Reading the interface between a minibinder and IscU

The surface of IscU that this binder covers combines helices and loops. The helices offer a hydrophobic patch bordered by charged side chains, while the loops present cysteines, a phenylalanine and exposed backbone. IscU is a bacterial scaffold protein for iron-sulfur cluster assembly, and the binder is a helical miniprotein of 69 residues. Every structure and binding outcome here is computed rather than measured.

Target sequence: MSSLDDLYRRVIMDHYQKPRNRGKLEESDGLIVNLNNPTCGDSISLSLKVEDGKVVDAKFLGEGCSISMSSASMMTDAVKGKPVAEALELSQKFSDMMQGKEVDDSIDLGDIEALSGVAKFPARIKCATLAWKALEQGVKQAEQE

Starting binder: SLEELRRAGERFMADEMRLKTADSLRELEEARRRGDRAGIERVLRNYRAFLRNMAEMRRDLEEYIRRNQ

Predicted complex (target, then binder):
Amino acid sequence: MSSLDDLYRRVIMDHYQKPRNRGKLEESDGLIVNLNNPTCGDSISLSLKVEDGKVVDAKFLGEGCSISMSSASMMTDAVKGKPVAEALELSQKFSDMMQGKEVDDSIDLGDIEALSGVAKFPARIKCATLAWKALEQGVKQAEQE
Amino acid sequence: SLEELRRAGERFMADEMRLKTADSLRELEEARRRGDRAGIERVLRNYRAFLRNMAEMRRDLEEYIRRNQ
């Protein structure tokens, strides 16, 4: 019974039950990006601190299904401490995965790969994508300052 | 296989239902204890949206399996 799908289910639920980087930074310490998905009511508040082209801290608050919340947990855990360029590359790899495209395995997706099965569920793709859209918006805003 | 995917999808939905229901009951009781009427309504509204999302996920799973034999 230990299929790859069962492993991915457990990783998703672990991030839902034990979210990494859940919280909020003070506005003086970073940017806050708020996004919601009005169709299903998912929402995220992403706190992002960018210094010298590097994501030095990332935290999130939000409400939604396990897919949207676990995606936020996985995303913040993966991009924290990384150059902005690398964080955006991960976001592009994630988008490709959601479209069913082959993803270059030169970059280790880590726990994010557990979301690969979401592409089979069109209604859930928006849930998985919400946190990554917030990341892209936050990075863009940070680069304008 | 499609059979393995169906079982994994059903377990995923069962886990999500169990966890969200437990969280929602906890939030509802806390809001009731505080007399927070707006909080009660918010928890119920969010839970209804959650139930709709689960129904959509089940339909997606059934559609995917049907399209792929």

On the binder's first helix, Phe12 sits among the target's Arg9, Ile12, Met13 and Ile67, and Glu16 hydrogen-bonds to target Ser66. The second helix lies across target Phe121 and Arg124. Each variant is built on the baseline, the best design so far, and compared with it.

The predicted affinity conferred by L5E/N53W trails that of the starting baseline by a wide margin. Binder Leu5 originally rests on target Lys120, and binder Asn53 on target Arg124. The variant has no reliable docking position. Tryptophan may be too bulky here, though this pair alone cannot assign blame.

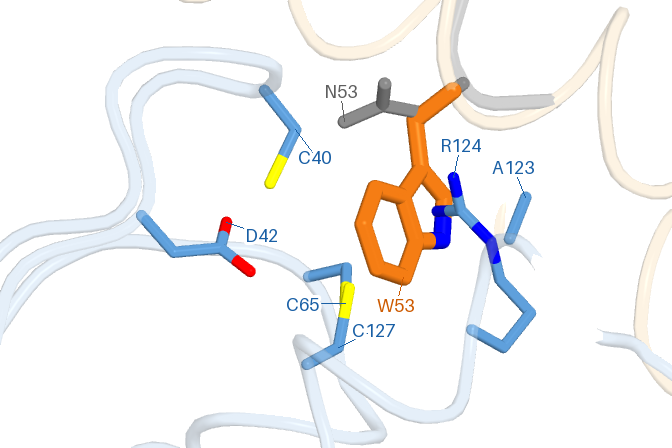
N53W is overlaid on the earlier pose near target Cys40, Cys65 and Arg124, with the old side chain gray, the new one orange and target residues blue. Dashes in these pictures mark polar contacts in a single prediction; a bond that most other predictions lack is treated as absent in the text.

The L5E/R11M change helps predicted binding. Binder Glu5 replaces simple packing with a salt bridge to target Lys120. Binder Met11 gives up the arginine's salt bridge to target Asp6 but still lies against target Arg9, probably relieving repulsion between positive charges. Binder Asp23 also gains a hydrogen bond to target Tyr16. Both edits enter the baseline, and L5E's presence here points to tryptophan as the earlier problem.

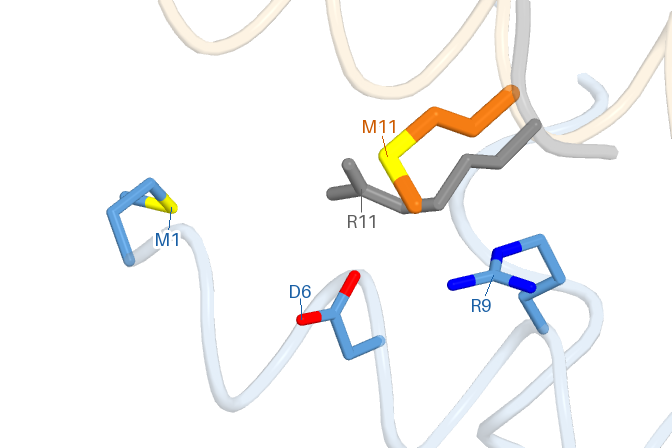
R11M is shown with target Met1, Asp6 and Arg9.

Following E16M/L19E, the binder is expected to hold the target far less tightly, and its placement becomes uncertain. Methionine cannot reproduce binder Glu16's hydrogen bonds to the side chain and backbone of target Ser66. The other edit puts a charge where binder Leu19 nestles against target Met13, Tyr16 and Gln17. Either could be costly.

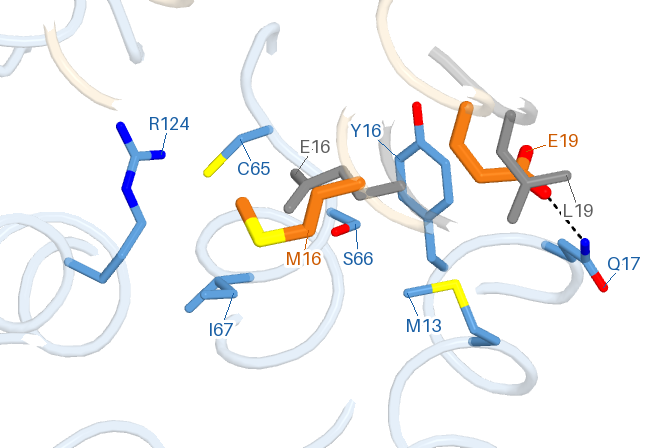
E16M/L19E is shown with target Met13, Tyr16, Gln17 and Ser66.

All told, the E5Q variant is predicted to bind more weakly. Glutamine is about the size of glutamate but neutral, and the salt bridge to target Lys120 dwindles to a glancing contact. The charge itself therefore seems useful.

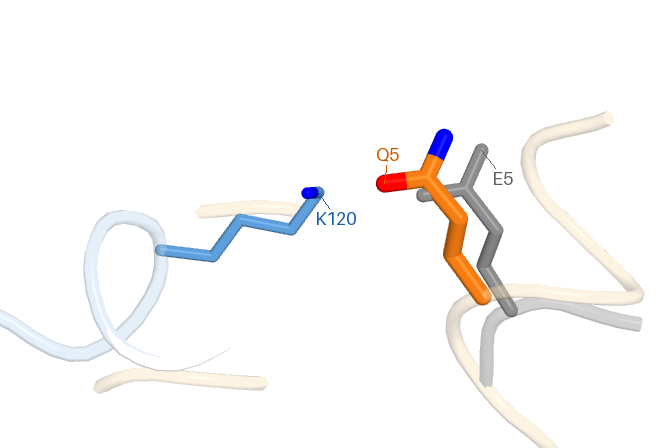
E5Q is shown beside target Lys120.

The modelled affinity of M57Y/D60L falls far below the baseline's, with no dependable pose. In the baseline, binder Met57 lies against target Phe121 and Arg124, while binder Asp60 touches target Phe121 and Pro122 and hydrogen-bonds to the backbone of Ala123. Leucine cannot make that bond, and a rigid tyrosine may not fit where flexible methionine does.

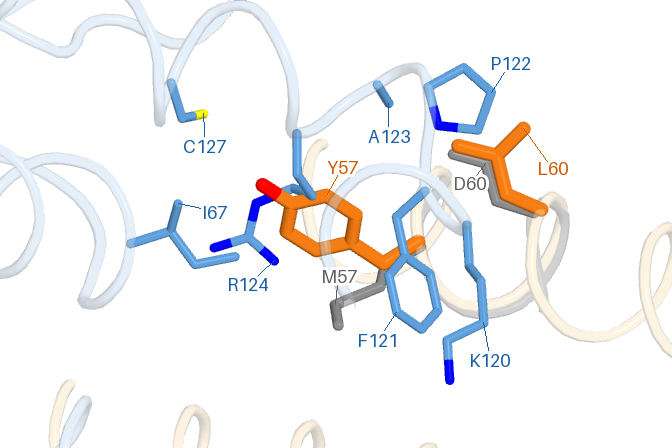
M57Y/D60L is overlaid on the earlier pose near target Phe121, Pro122, Ala123 and Arg124.

The A49E/D60L change badly hurts predicted binding and again leaves the docking unresolved. Binder Ala49 only grazes target Cys40 in the baseline. Losing binder Asp60's backbone bond is the suspect shared with the previous variant, although D60L is never tested alone.

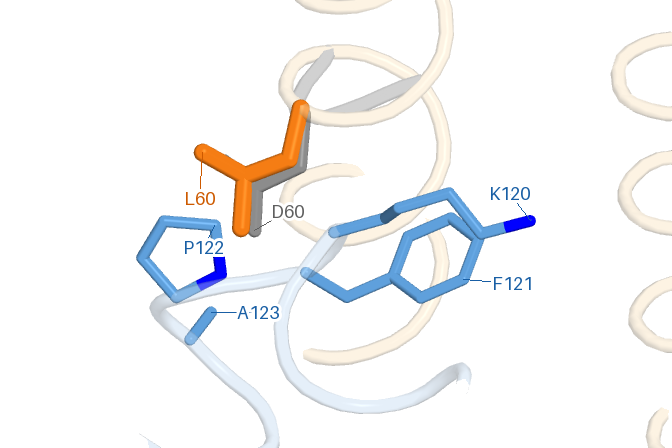
D60L is overlaid on the earlier pose near target Phe121, Pro122 and Ala123.

With E16K, the binder is predicted to attach far less tightly, and no convincing complex forms. This edit isolates binder Glu16, which lies against target Cys65 and Ser66. A carboxylate can accept hydrogen bonds from the serine's hydroxyl and backbone, whereas lysine's amine is a donor, and its positive charge may also be unwelcome near target Arg124.

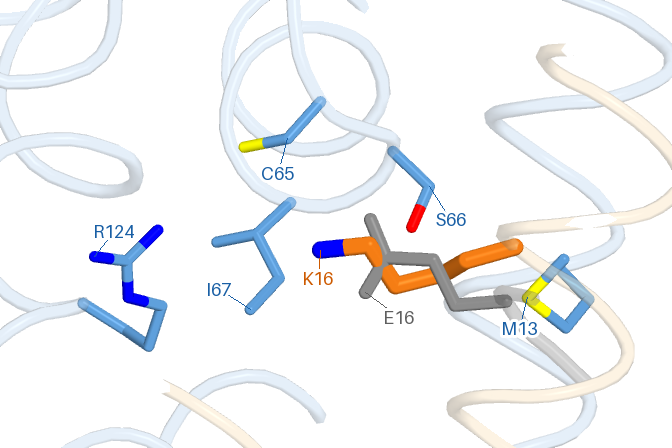
E16K is shown with target Cys65, Ser66 and Arg124.

Overall, the L61F variant binds much more weakly in the prediction. Both leucine and phenylalanine contact target Phe121, so the local contacts do not explain the drop. A salt bridge from binder Arg42 to target Glu63 disappears, suggesting that the larger ring may shift the second helix.

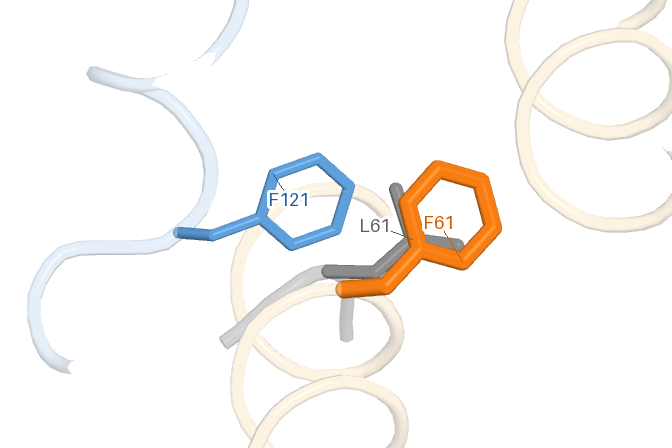
L61F is shown beside target Phe121.

The computed affinity conferred by N53F/L61F lags far behind the baseline's, and the binder cannot be placed with confidence. Rings replace binder Asn53, which touches target Cys40 in this baseline, and binder Leu61, next to target Phe121. Because L61F is already damaging alone, this says little about N53F.

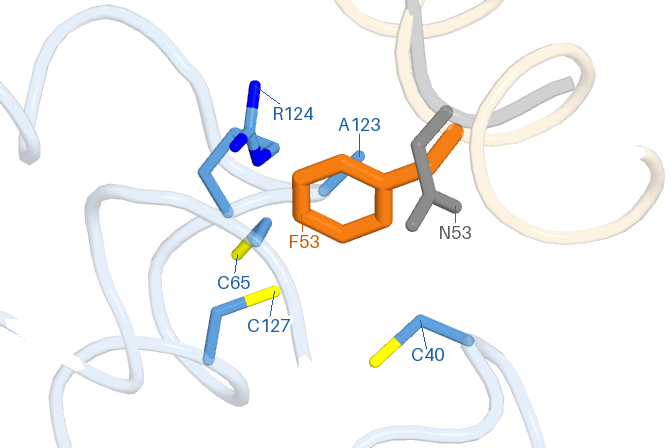
N53F is overlaid on the earlier pose near target Cys40, Cys65 and Cys127.

The M11R/K20V change hurts predicted binding. In the baseline, binder Met11 leans on target Arg9, and binder Lys20 brushes target Tyr16 and Gly64. The variant docks differently, with neither new residue keeping a consistent contact. Renewed repulsion from target Arg9 is plausible, but the valine could also contribute.

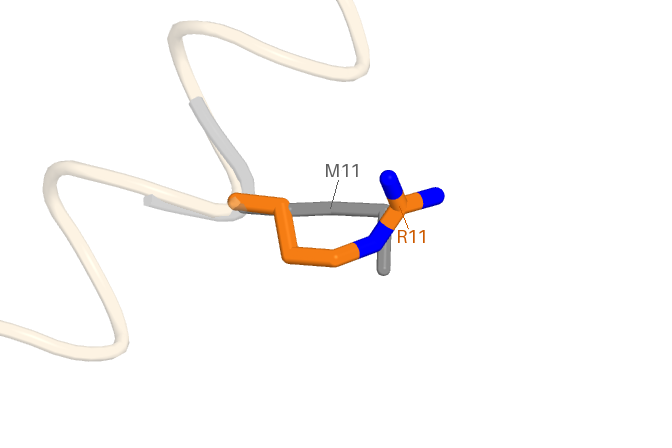
M11R is shown with the old binder overlaid on the new pose and no target residue near enough to draw.

Following R7T/E27R, the binder is expected to grip the target more tightly. Binder position 7 makes no lasting contact before or after. Nor does binder Glu27, but Arg27 hydrogen-bonds to the backbone of target Gly62 and lies against Glu63, so a long, positive side chain appears to suit this acidic loop. Binder Lys20 and Asn46 gain bonds to the backbones of target Gly64 and Gly41, respectively. Asn46 trades its hydrogen bond with target Glu63 for packing, and binder Asp23 loses its bond to target Tyr16. Both edits are carried forward, their separate contributions untested.

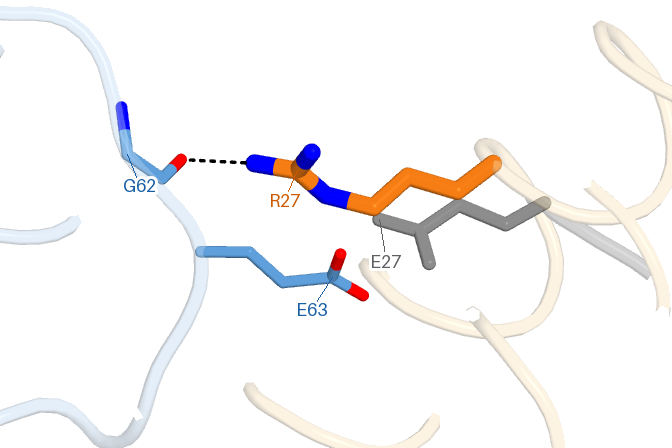
E27R is shown with target Gly62 and Glu63.

All told, the E56A variant is predicted to bind far more strongly, and it becomes the baseline. Glutamate and alanine alike only skim target Ala123, and the contacts change elsewhere. Binder Glu16 gains a salt bridge to target Arg124, binder Asn46 a hydrogen bond to target Asp42, and binder Phe50 a contact with target Cys65. Binder Asp15 and Asn53 stop packing against target Arg9 and Arg124, respectively. Since binder Glu56 pairs with that same Arg124 in the starting design, removing it may free the arginine for a better-placed partner.

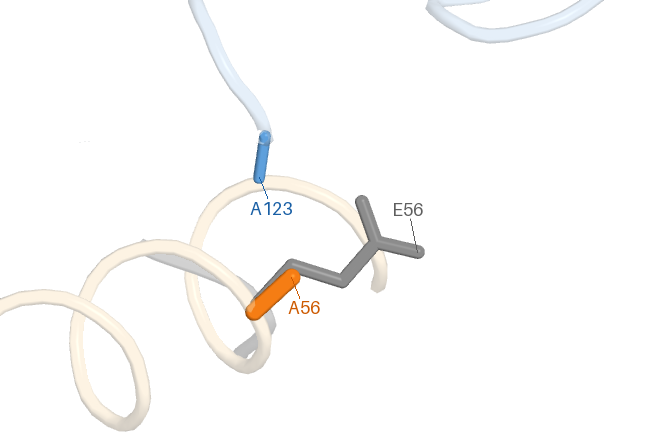
E56A is shown beside target Ala123.

The predicted affinity with Y64F roughly equals that of the baseline, which stays unchanged. Either ring rests on target Lys120, so the tyrosine's hydroxyl seems to add little.

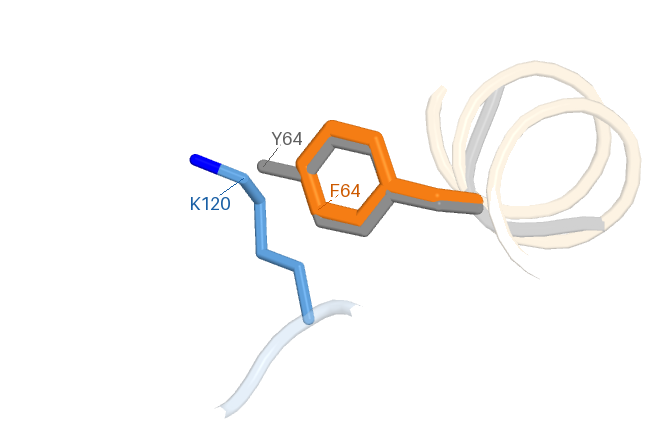
Y64F is shown beside target Lys120.

The E16L/R27M change sharply reduces modelled binding and leaves no trustworthy pose. Leucine cannot supply binder Glu16's polar links to target Ser66 and Arg124, and methionine cannot replace binder Arg27's bond to the backbone of target Gly62. Both losses may matter.

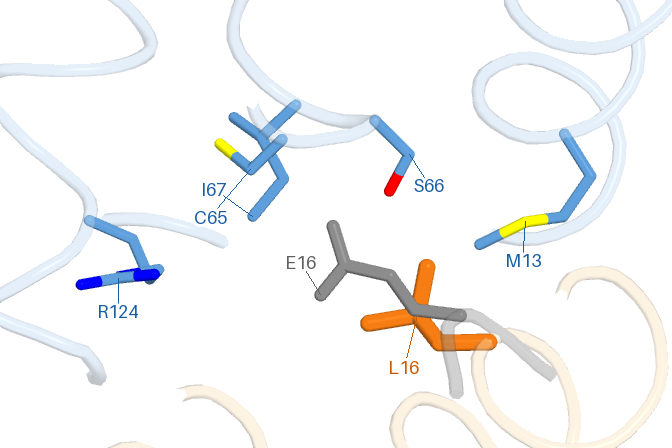
E16L is shown with target Cys65, Ser66 and Arg124.

After N46Y/N53L, the binder is predicted to hold on far less tightly. Binder Leu53 packs against target Cys40, Cys65, Arg124 and Cys127, but gives up the asparagine's bond to the Cys40 backbone. Binder Tyr46 loses the asparagine's contacts with target Gly41, Asp42 and Glu63. Binder Arg27 exchanges its backbone bond and packing for a salt bridge to target Glu63. The added hydrophobic contact apparently cannot repay the lost hydrogen bonds.

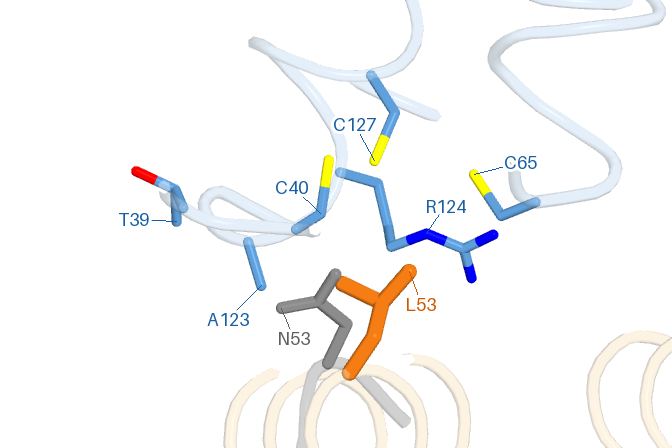
N53L is shown with target Cys40, Cys65, Arg124 and Cys127.

Taken together, the E16V/N53Q edits give much weaker predicted binding and no clear docking position. Valine cannot form binder Glu16's bonds to target Ser66 and Arg124, while glutamine may be too long to preserve binder Asn53's bond to target Cys40. The result matches the other Glu16 replacements, so glutamine's own effect remains unknown.

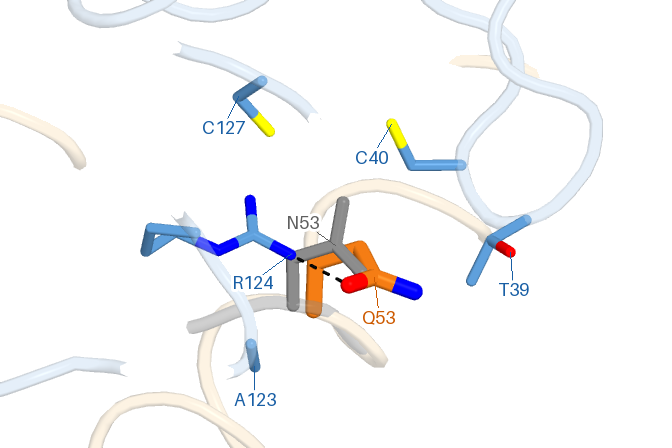
N53Q is shown with target Thr39, Cys40 and Arg124.

The best design overall carries L5E/R7T/R11M/E27R/E56A. It has a confidently modelled interface and is predicted to bind far better than the start.

Final binder: SLEEERTAGEMFMADEMRLKTADSLRRLEEARRRGDRAGIERVLRNYRAFLRNMAAMRRDLEEYIRRNQ

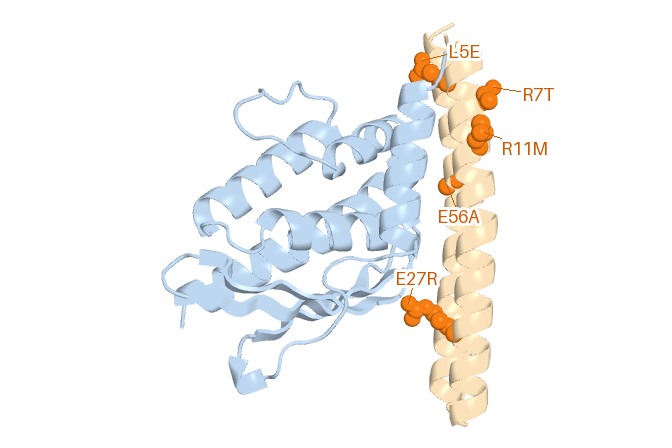
The final complex is shown with the target pale blue, the binder pale orange and the side chains that differ from the start as orange spheres.

The predictions favor hydrophobic packing held in register by well-placed polar groups. Binder Phe12 and Leu19 cover the patch around target Met13, while binder Met57 and Leu61 meet target Phe121. The clearest polar preference is glutamate at binder position 16, facing target Ser66 and Arg124. With evidence only from paired edits, the predictions also favor binder Arg27, Asn46, Asn53 and Asp60, all of which hydrogen-bond to target backbone.

Around the edges, they favor an acid at binder position 5 for target Lys120, probably a neutral side chain at 11 beside target Arg9, and alanine over glutamate at 56. Tyrosine and phenylalanine serve about equally at 64. They disfavor replacing binder Glu16, enlarging binder Leu61 to phenylalanine, and trading short hydrogen-bonding side chains for hydrophobic bulk.